# Mutating a helical minibinder against ribosomal protein uL18

The target was archaeal uL18, a protein of the large ribosomal subunit. Its site combined a strand and the loop following it, a hydrophobic patch at the start of a helix, and a rim of charged side chains. The binder was a 76-residue miniprotein with four helices.

Target sequence: MRTQKRRRRECKTDYKLRLGLLKSPKQRIVIRRTNKYLIVQAVESVEAQDTVVKGVSSKDLIAQGWDEKFVGSLKSIPAAYLTGKLLAKELKTKEGIVDIGMAKSISGNRIFAVVKGLVDGGLKINADPEAFPSEDRINGKHMSEDIQKIITKINAKIK

Starting binder sequence: GDDDEEYIYERGKRKYEKMIELAREKGLRNARDIIRFLIENNKFLMVFYYLQRKLSKEEYEELYRIYLEVVEELQQ

This is the structural model for those sequences.
Amino acid sequence: MRTQKRRRRECKTDYKLRLGLLKSPKQRIVIRRTNKYLIVQAVESVEAQDTVVKGVSSKDLIAQGWDEKFVGSLKSIPAAYLTGKLLAKELKTKEGIVDIGMAKSISGNRIFAVVKGLVDGGLKINADPEAFPSEDRINGKHMSEDIQKIITKINAKIK
Amino acid sequence: GDDDEEYIYERGKRKYEKMIELAREKGLRNARDIIRFLIENNKFLMVFYYLQRKLSKEEYEELYRIYLEVVEELQQ
Repeated sequence: MRTQKRRRRECKTDYKLRLGLLKSPKQRIVIRRTNKYLIVQAVESVEAQDTVVKGVSSKDLIAQGWDEKFVGSLKSIPAAYLTGKLLAKELKTKEGIVDIGMAKSISGNRIFAVVKGLVDGGLKINADPEAFPSEDRINGKHMSEDIQKIITKINAKIK
Repeated sequence: GDDDEEYIYERGKRKYEKMIELAREKGLRNARDIIRFLIENNKFLMVFYYLQRKLSKEEYEELYRIYLEVVEELQQ
């Protein structure tokens, strides 16, 4: 004979109820790197299949004003930041969980540059500020003055 | 650089250790319950960054598949 006290003592029951009361992230933000670009995509899982809701690439920064002579820097920390910010502004859902995928493909500083961009672009995601690259790295202070001006312009353009 | 990667790794390790300690205090013992705990407390990313680099490829892939199942469950 089962008693109600036994059911309430089981951590599994309380854990399921607590999880069901919390709003779950609706989408995953998957960060990947190719040989030339960074890719940041919002995906939703339906019937164990991933569907891309919206995606951007650091290549899209060219249309935002990233000069083509600097395409070699489209995997840089500033590019990662701006790409994350760009996606965040395109998303209608402002919540998500960041996902680094199964394969190791991208460095931690680029991951957290994208996360910083997502937060600054309005996504409500838990960020560990200790892991963010410094503002100097995000603004490209170690790069040429020409790229720094481009970074600043694009950042201001992405509202 | 390499200094940033080491810093992020060590921060993830410390968060993993703290979260595992808290999970054990709550009686959580299996991977599914611990992953739910990490997601619920928004500690997933740094812990998985650490684990991706700490675990073998096969171990991390198993963990990631469990994570996908948990995420799908949460979306229902």

All structures here were predicted, and every verdict on binding was computed from them rather than measured. Each mutant was made from the best design so far, called the template, and compared with it. Mutated positions always belong to the binder.

## Helices 1 and 3 at the target's loops and acidic rim

The first mutation was R to D at position 53, in helix 3. The arginine had rested against target K104 and hydrogen-bonded to the backbone of target I106. This mutant was predicted to bind far worse and was dropped. It could not be placed reliably on the target, so there were no new contacts to read. Aspartate probably lacked the reach and the hydrogen-bond donors that let arginine engage this loop.

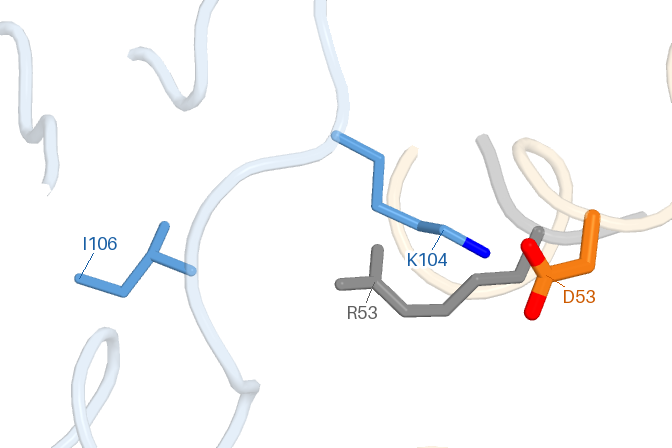
R to D at position 53, overlaid on the template's pose, with the old side chain gray, the new one orange, and target K104 and I106 blue. These views use one predicted model apiece and draw its polar contacts as dashes; only those that persist from model to model count as bonds in the text.

In helix 1, R to L at position 11 replaced an arginine that lay against target E130 and formed a salt bridge with it. Set against the template, the mutant's predicted binding was superior, and it became the new template. Leucine kept the packing on target E130 and also reached A131. Covering nonpolar atoms there was apparently worth more than a charge pair, although contacts elsewhere shifted too.

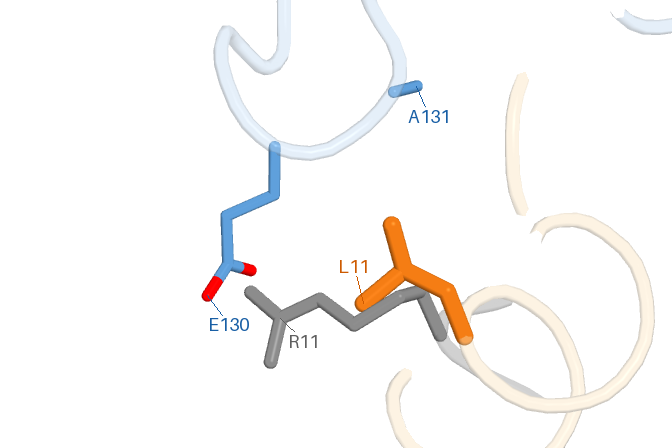
R to L at position 11, beside target E130 and A131.

The next mutant combined E to D at position 5, L to V at position 11 and Y to F at position 49. Binder E5 had touched target S107 and bonded to the backbone of G108 and N109, binder L11 had covered target E130 and A131, and binder Y49 had lain on target G108 and I111. With these introduced, predicted affinity fell, and the template stood. The aspartate and phenylalanine kept their predecessors' partners, but valine no longer reached target A131. That shortfall was a plausible cause, though it was not tested alone.

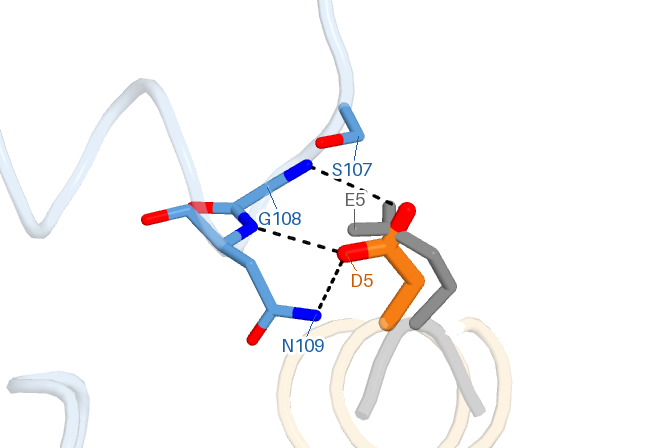
E to D at position 5, with target S107, G108 and N109.

## The target's strand and hydrophobic patch

Y to F at position 67, in helix 4, took the hydroxyl from a tyrosine that had packed against target D99 and hydrogen-bonded to it. The modelled strength of binding persisted, and the template was unchanged. The ring now lay against target I97 and D99, suggesting that the hydrogen bond was dispensable or was repaid by nonpolar contact.

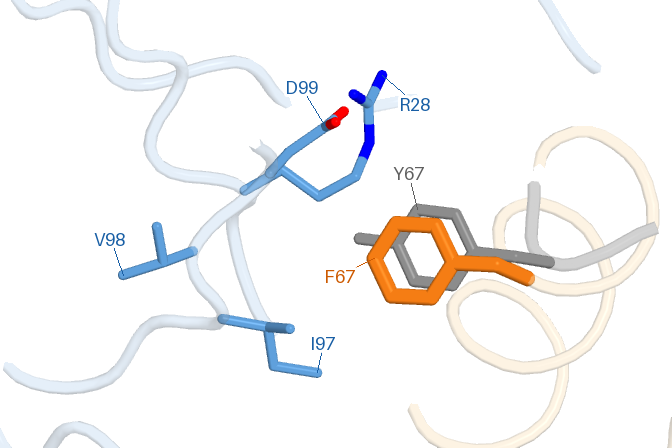
Y to F at position 67, among target R28, I97, V98 and D99.

D to F at position 4 came with L to N at position 11. The aspartate had formed a salt bridge with target R137, while the leucine had sat on target E130 and A131. What the pair did was reduce predicted binding, so neither was kept. Phenylalanine found target N109, A131, F132 and P133, but asparagine only grazed target E130. The new aromatic contacts seemingly failed to make up for the lost salt bridge, the lost leucine packing, or both.

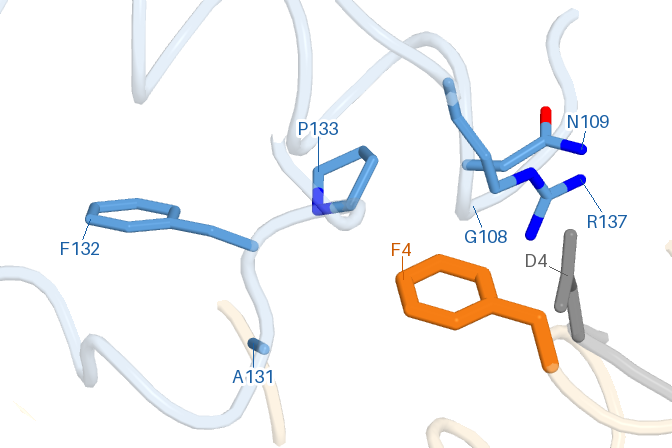
D to F at position 4, with target N109, A131, F132, P133 and R137.

Another mutant carried L to V at position 45, M to L at position 46 and Y to F at position 67. The leucine had touched target V98, D99, I111 and F112, the methionine target F112 and A131, and the tyrosine target D99. The combination was favorable for predicted binding, and all three mutations entered the template. Valine sat on target V98 and F112, the new leucine on target F112, D128 and A131, and phenylalanine on target I97 and D99. Since the mutation at 67 had been neutral alone, a better fit of helix 3 around target F112 seemed likely, but the credit could not be assigned to one residue.

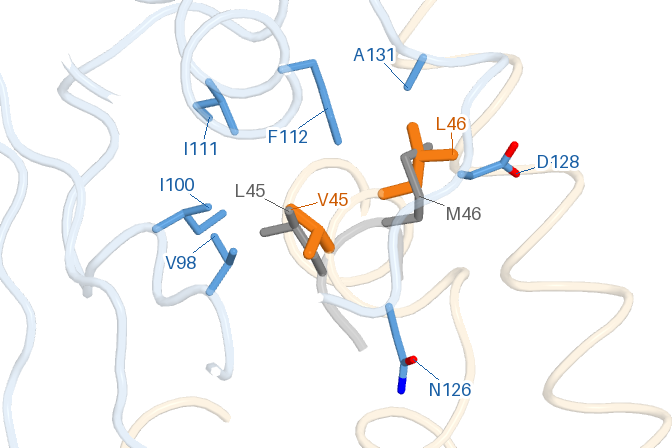
L to V at position 45 and M to L at position 46, around target V98, I111, F112, D128 and A131.

## The binder's connecting loop and outer helices

N to G at position 42 removed a side chain that had leaned on target N126 from the loop before helix 3. The mutant was predicted to bind about as well and was not adopted. Glycine made only glancing contact with target N126, A127 and D128, so the asparagine side chain had probably contributed little.

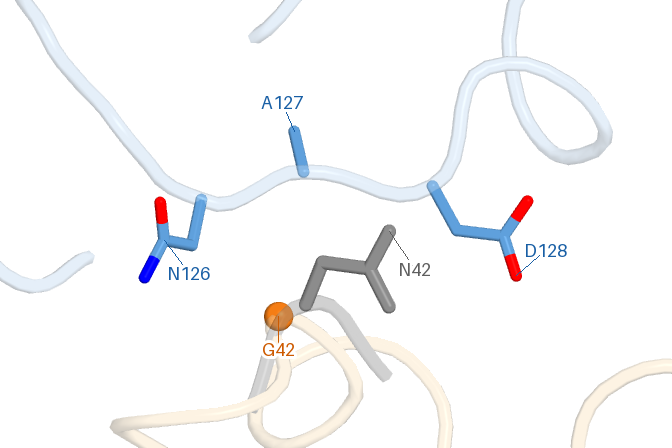
N to G at position 42, opposite target N126, A127 and D128.

Next came N to M at position 41, Y to D at position 64 and E to Y at position 72. The asparagine had only brushed target N126. The tyrosine had bonded to target D99 and covered D99, G101 and M102, and the glutamate had bonded to the backbone of target A48. Compared with the template, computed binding was inferior, and the mutant was discarded. Methionine found no lasting partner, while the new tyrosine met target S45 and A48. The aspartate still touched target M102 but sat close to target D99, making repulsion between carboxylates a reasonable suspect.

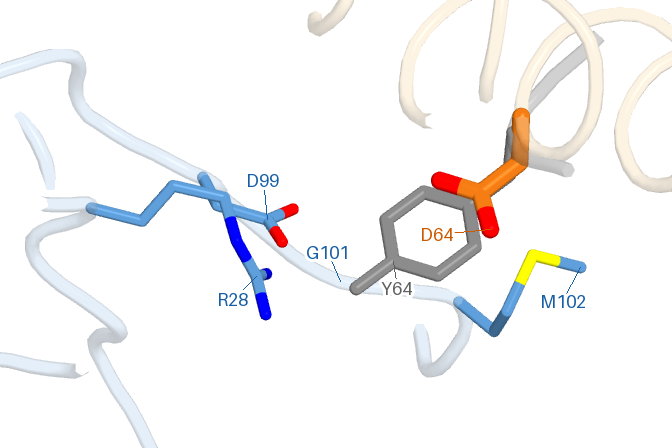
Y to D at position 64, with target R28, D99, G101 and M102.

In helix 1, Y to R at position 7 was paired with I to L at position 8. The tyrosine had bonded to the backbone of target E130, and the isoleucine had packed against target G108, N109 and F112. With both introduced, predicted affinity held steady, as did the template. Arginine made the same backbone bond, and leucine contacted target G108, F112 and A131, so each appeared to take over the old job.

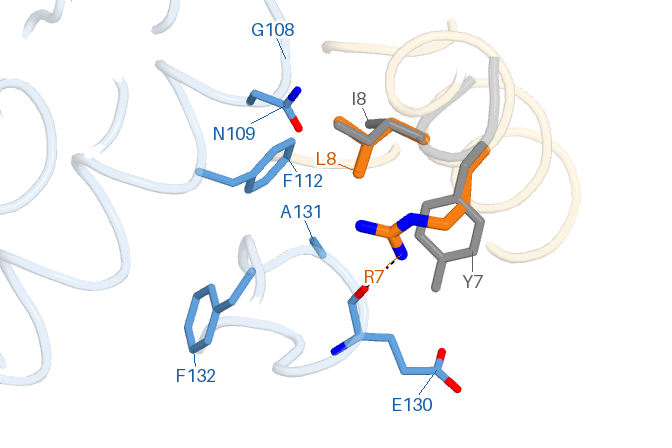
Y to R at position 7 and I to L at position 8, near target G108, N109, F112, E130 and A131.

Three side chains were then trimmed together: L to A at position 11, L to A at position 68 and E to A at position 72. Their respective target partners had been E130 and A131, R28, and the backbone of A48. The predicted strength of binding shrank, and the longer residues stayed. Binder A11 touched only target E130, and the other alanines had no stable contact. Lost packing was the likely cost, and every move away from leucine at 11 had now accompanied a decline, though always alongside other mutations.

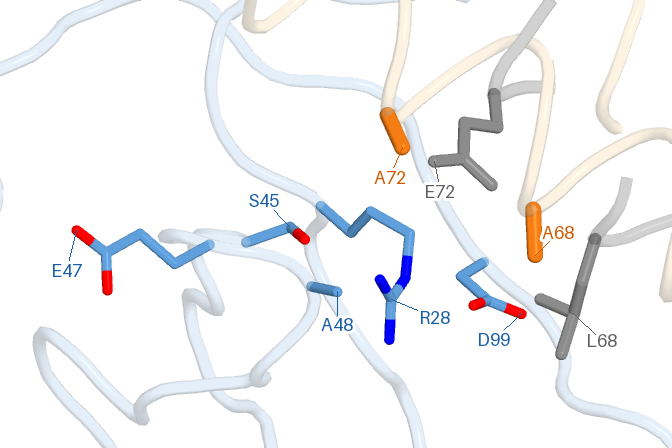
L to A at position 68 and E to A at position 72, with target R28, S45 and A48.

## Helix 3 and the charged contacts of helix 1

N to H at position 42 and F to R at position 44 replaced an asparagine lying on target N126 and a ring lying on target I97 and V98. Basically, they left predicted binding as it was, and neither was carried forward. Histidine kept the contact with target N126, which arginine merely skimmed after leaving the strand. The ring at 44 therefore seemed less important than its hydrophobic partners suggested.

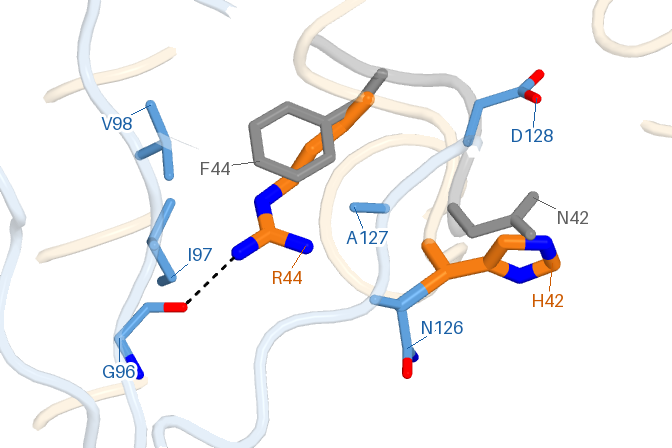
N to H at position 42 and F to R at position 44, near target I97, V98 and N126.

Within helix 3, F to E at position 44, V to K at position 45 and R to M at position 53 were made together. The phenylalanine had touched target I97 and V98, the valine target V98 and F112, and the arginine target K104 and the I106 backbone. The set was strongly unfavorable for predicted binding and was rejected. No trustworthy bound arrangement emerged, so contacts could not explain the loss. Forcing lysine into a hydrophobic patch and removing the arginine were both credible causes.

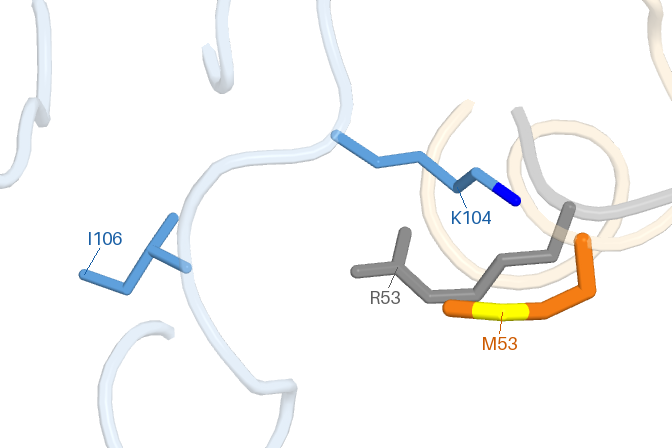
R to M at position 53, superimposed on the template's pose, with target K104 and I106.

Back in helix 1, D to E at position 4 accompanied K to M at position 15. The aspartate had bonded to target N109 and paired with target R137, and the lysine had formed salt bridges with target D128 and E130. The mutant was computed to bind about equally well, leaving the template in place. Glutamate preserved the aspartate's interactions, whereas methionine scarcely reached target D128. The lysine's salt bridges probably added little, as is common for charge pairs exposed to water.

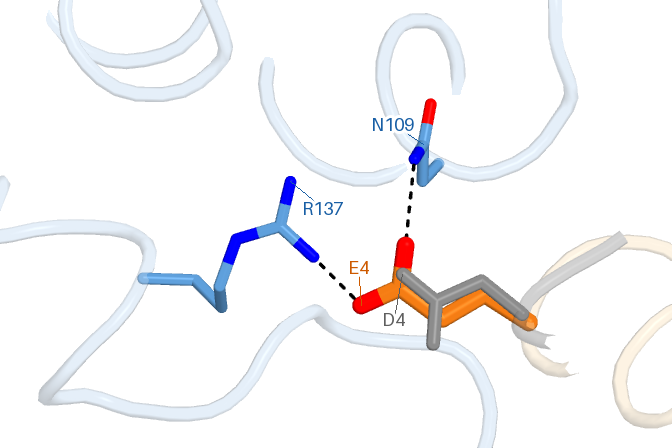
D to E at position 4, beside target N109 and R137.

R to K at position 53 and E to D at position 61 each conserved charge. The arginine had engaged target K104 and the I106 backbone, and the glutamate had rested on target M102. Against the template, predicted binding proved inferior, and the pair was dropped. Aspartate still touched target M102, but lysine held no consistent contact. This suggested that position 53 depended on arginine's length and guanidinium group, beyond positive charge alone.

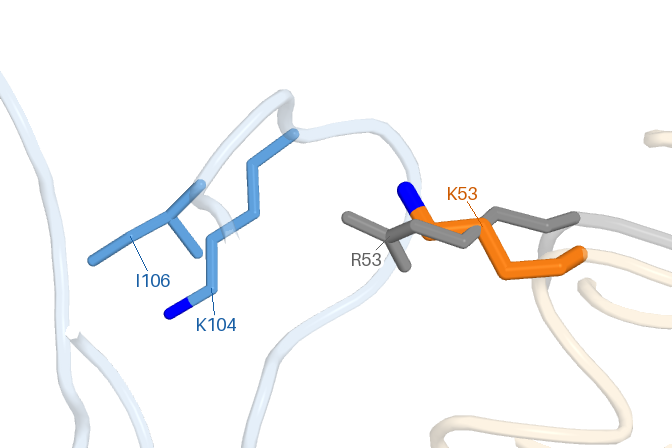
R to K at position 53, with target K104 and I106.

## Helix 4 and its surroundings

Near the binder's C terminus, V to A at position 71 was combined with Q to S at position 75. The valine had packed against target R28 and I97, and the glutamine had touched target K26 and bonded to its backbone. With these introduced, predicted affinity rose, and the mutant became the template. Both new side chains made only faint contact, but binder L74 now packed against target K26 and I97 and formed a backbone-to-backbone hydrogen bond with that lysine. The smaller residues may have let the end of the helix settle closer.

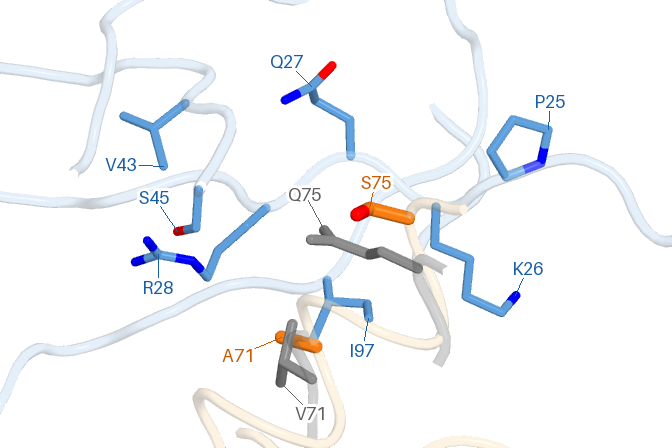
V to A at position 71 and Q to S at position 75, near target P25, K26, R28 and I97.

Y to N at position 64 was then made with E to L at position 72. The tyrosine had bonded to target D99 and covered D99, G101 and M102, while the glutamate had lain on target S45. The expected strength of binding persisted, and the template was retained. Asparagine touched only target M102, and leucine hardly met target S45. Since the ring could be spared here, the earlier decline with aspartate at 64 looked more like an effect of charge or of its companion mutations. Binder R53 also lost its bond to target I106, so that bond alone was unlikely to explain the arginine's value.

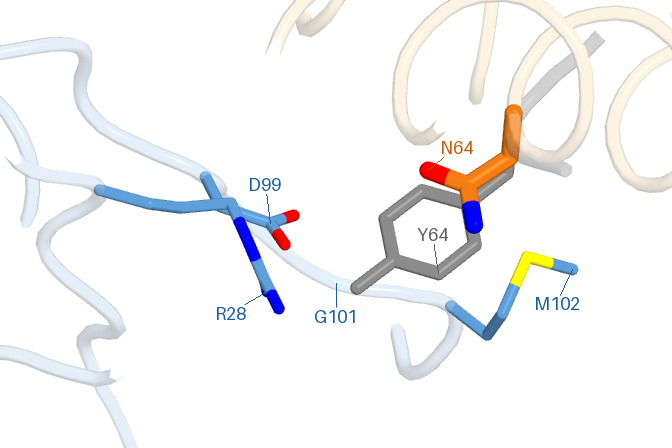
Y to N at position 64, among target R28, D99, G101 and M102.

F to A at position 44 came with Y to F at position 60. The phenylalanine had contacted target I97, and the tyrosine had packed against target M102 while bonding to the backbone of target G101. In effect, the pair left modelled binding where it was and was not kept. Alanine lost touch with the target, and the new ring stayed on target M102 without the hydrogen bond. Neither the ring at 44 nor the hydroxyl at 60 appeared essential.

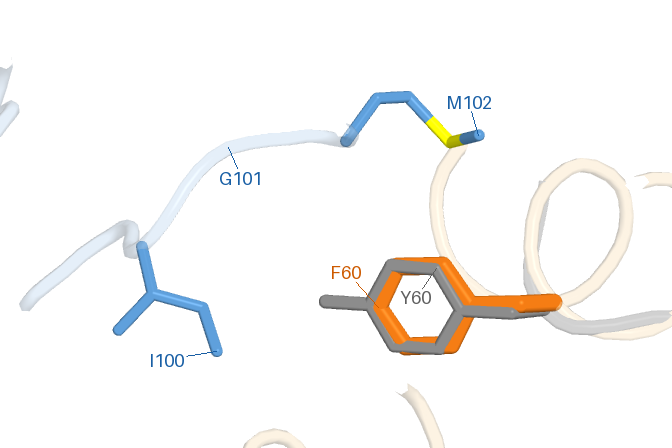
Y to F at position 60, beside target I100, G101 and M102.

E to W at position 61 and Q to T at position 76 replaced a glutamate resting on target M102 and a terminal glutamine just within reach of target K16 and P25. They were neutral for predicted binding, and the template stood. Tryptophan still met only target M102, and threonine grazed target P25, so the large ring presumably found little extra surface to bury.

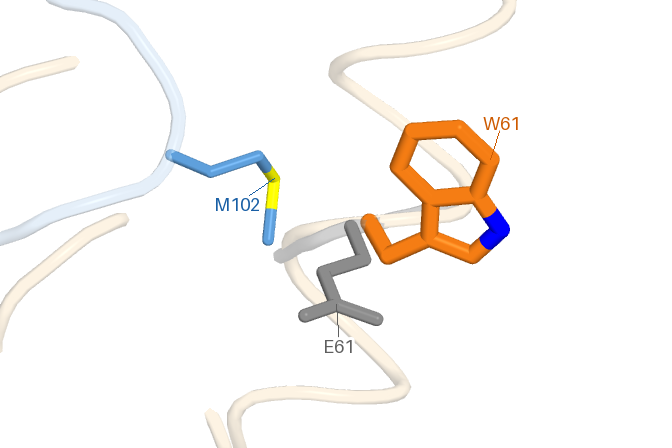
E to W at position 61, next to target M102.

N to G at position 42 returned alongside E to R at position 72. In this template the asparagine had touched target N126 and A127 and shared a backbone hydrogen bond with target D128, while the glutamate had contacted target S45. The mutant was predicted to bind about as well and was not adopted. Glycine kept the backbone bond, which needs no side chain. Arginine bonded to target S45 and formed a salt bridge with target D50, perhaps too exposed to bring a net gain.

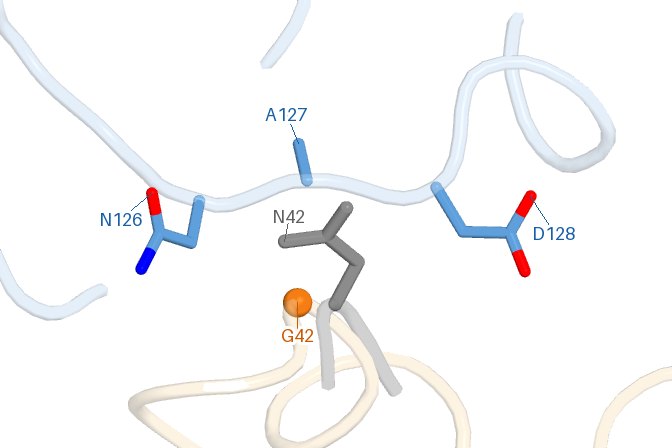
N to G at position 42, with target N126, A127 and D128.

## The interface as a whole

The best design was the template established by V to A at position 71 and Q to S at position 75. It also carried R to L at position 11, L to V at position 45, M to L at position 46 and Y to F at position 67. Its interface was modelled with confidence, and it was predicted to bind far better than the starting design.

Final binder sequence: GDDDEEYIYELGKRKYEKMIELAREKGLRNARDIIRFLIENNKFVLVFYYLQRKLSKEEYEELYRIFLEVAEELSQ

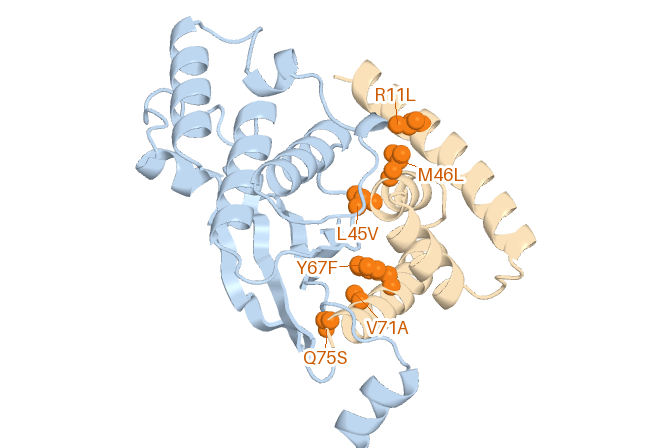
The final complex, with the target pale blue, the binder pale orange, and side chains that differ from the start shown as orange spheres.

The predictions favored a binder with compact aliphatic side chains at 45 and 46 around target F112, flanked by isoleucine or leucine at 8. Leucine at 11, reaching target A131, was the only gain traced to a single mutation. Arginine at 53, beside target K104 and I106, was the clearest residue to preserve, since every mutant lacking it fared worse. Along helix 4, the predictions favored small residues at 71 and 75 taken together, with binder L74 against the target, and accepted either phenylalanine or tyrosine at 67.

Binder positions 7, 15, 42, 44, 60, 61, 72 and 76 tolerated substitution, and neither added bulk at 61 nor a new salt bridge from 72 came with better predicted binding. On the less certain evidence of combined mutations, the things to avoid were a short or polar residue at 11, a charge at 45 in the hydrophobic patch, and an acid at 64 beside target D99.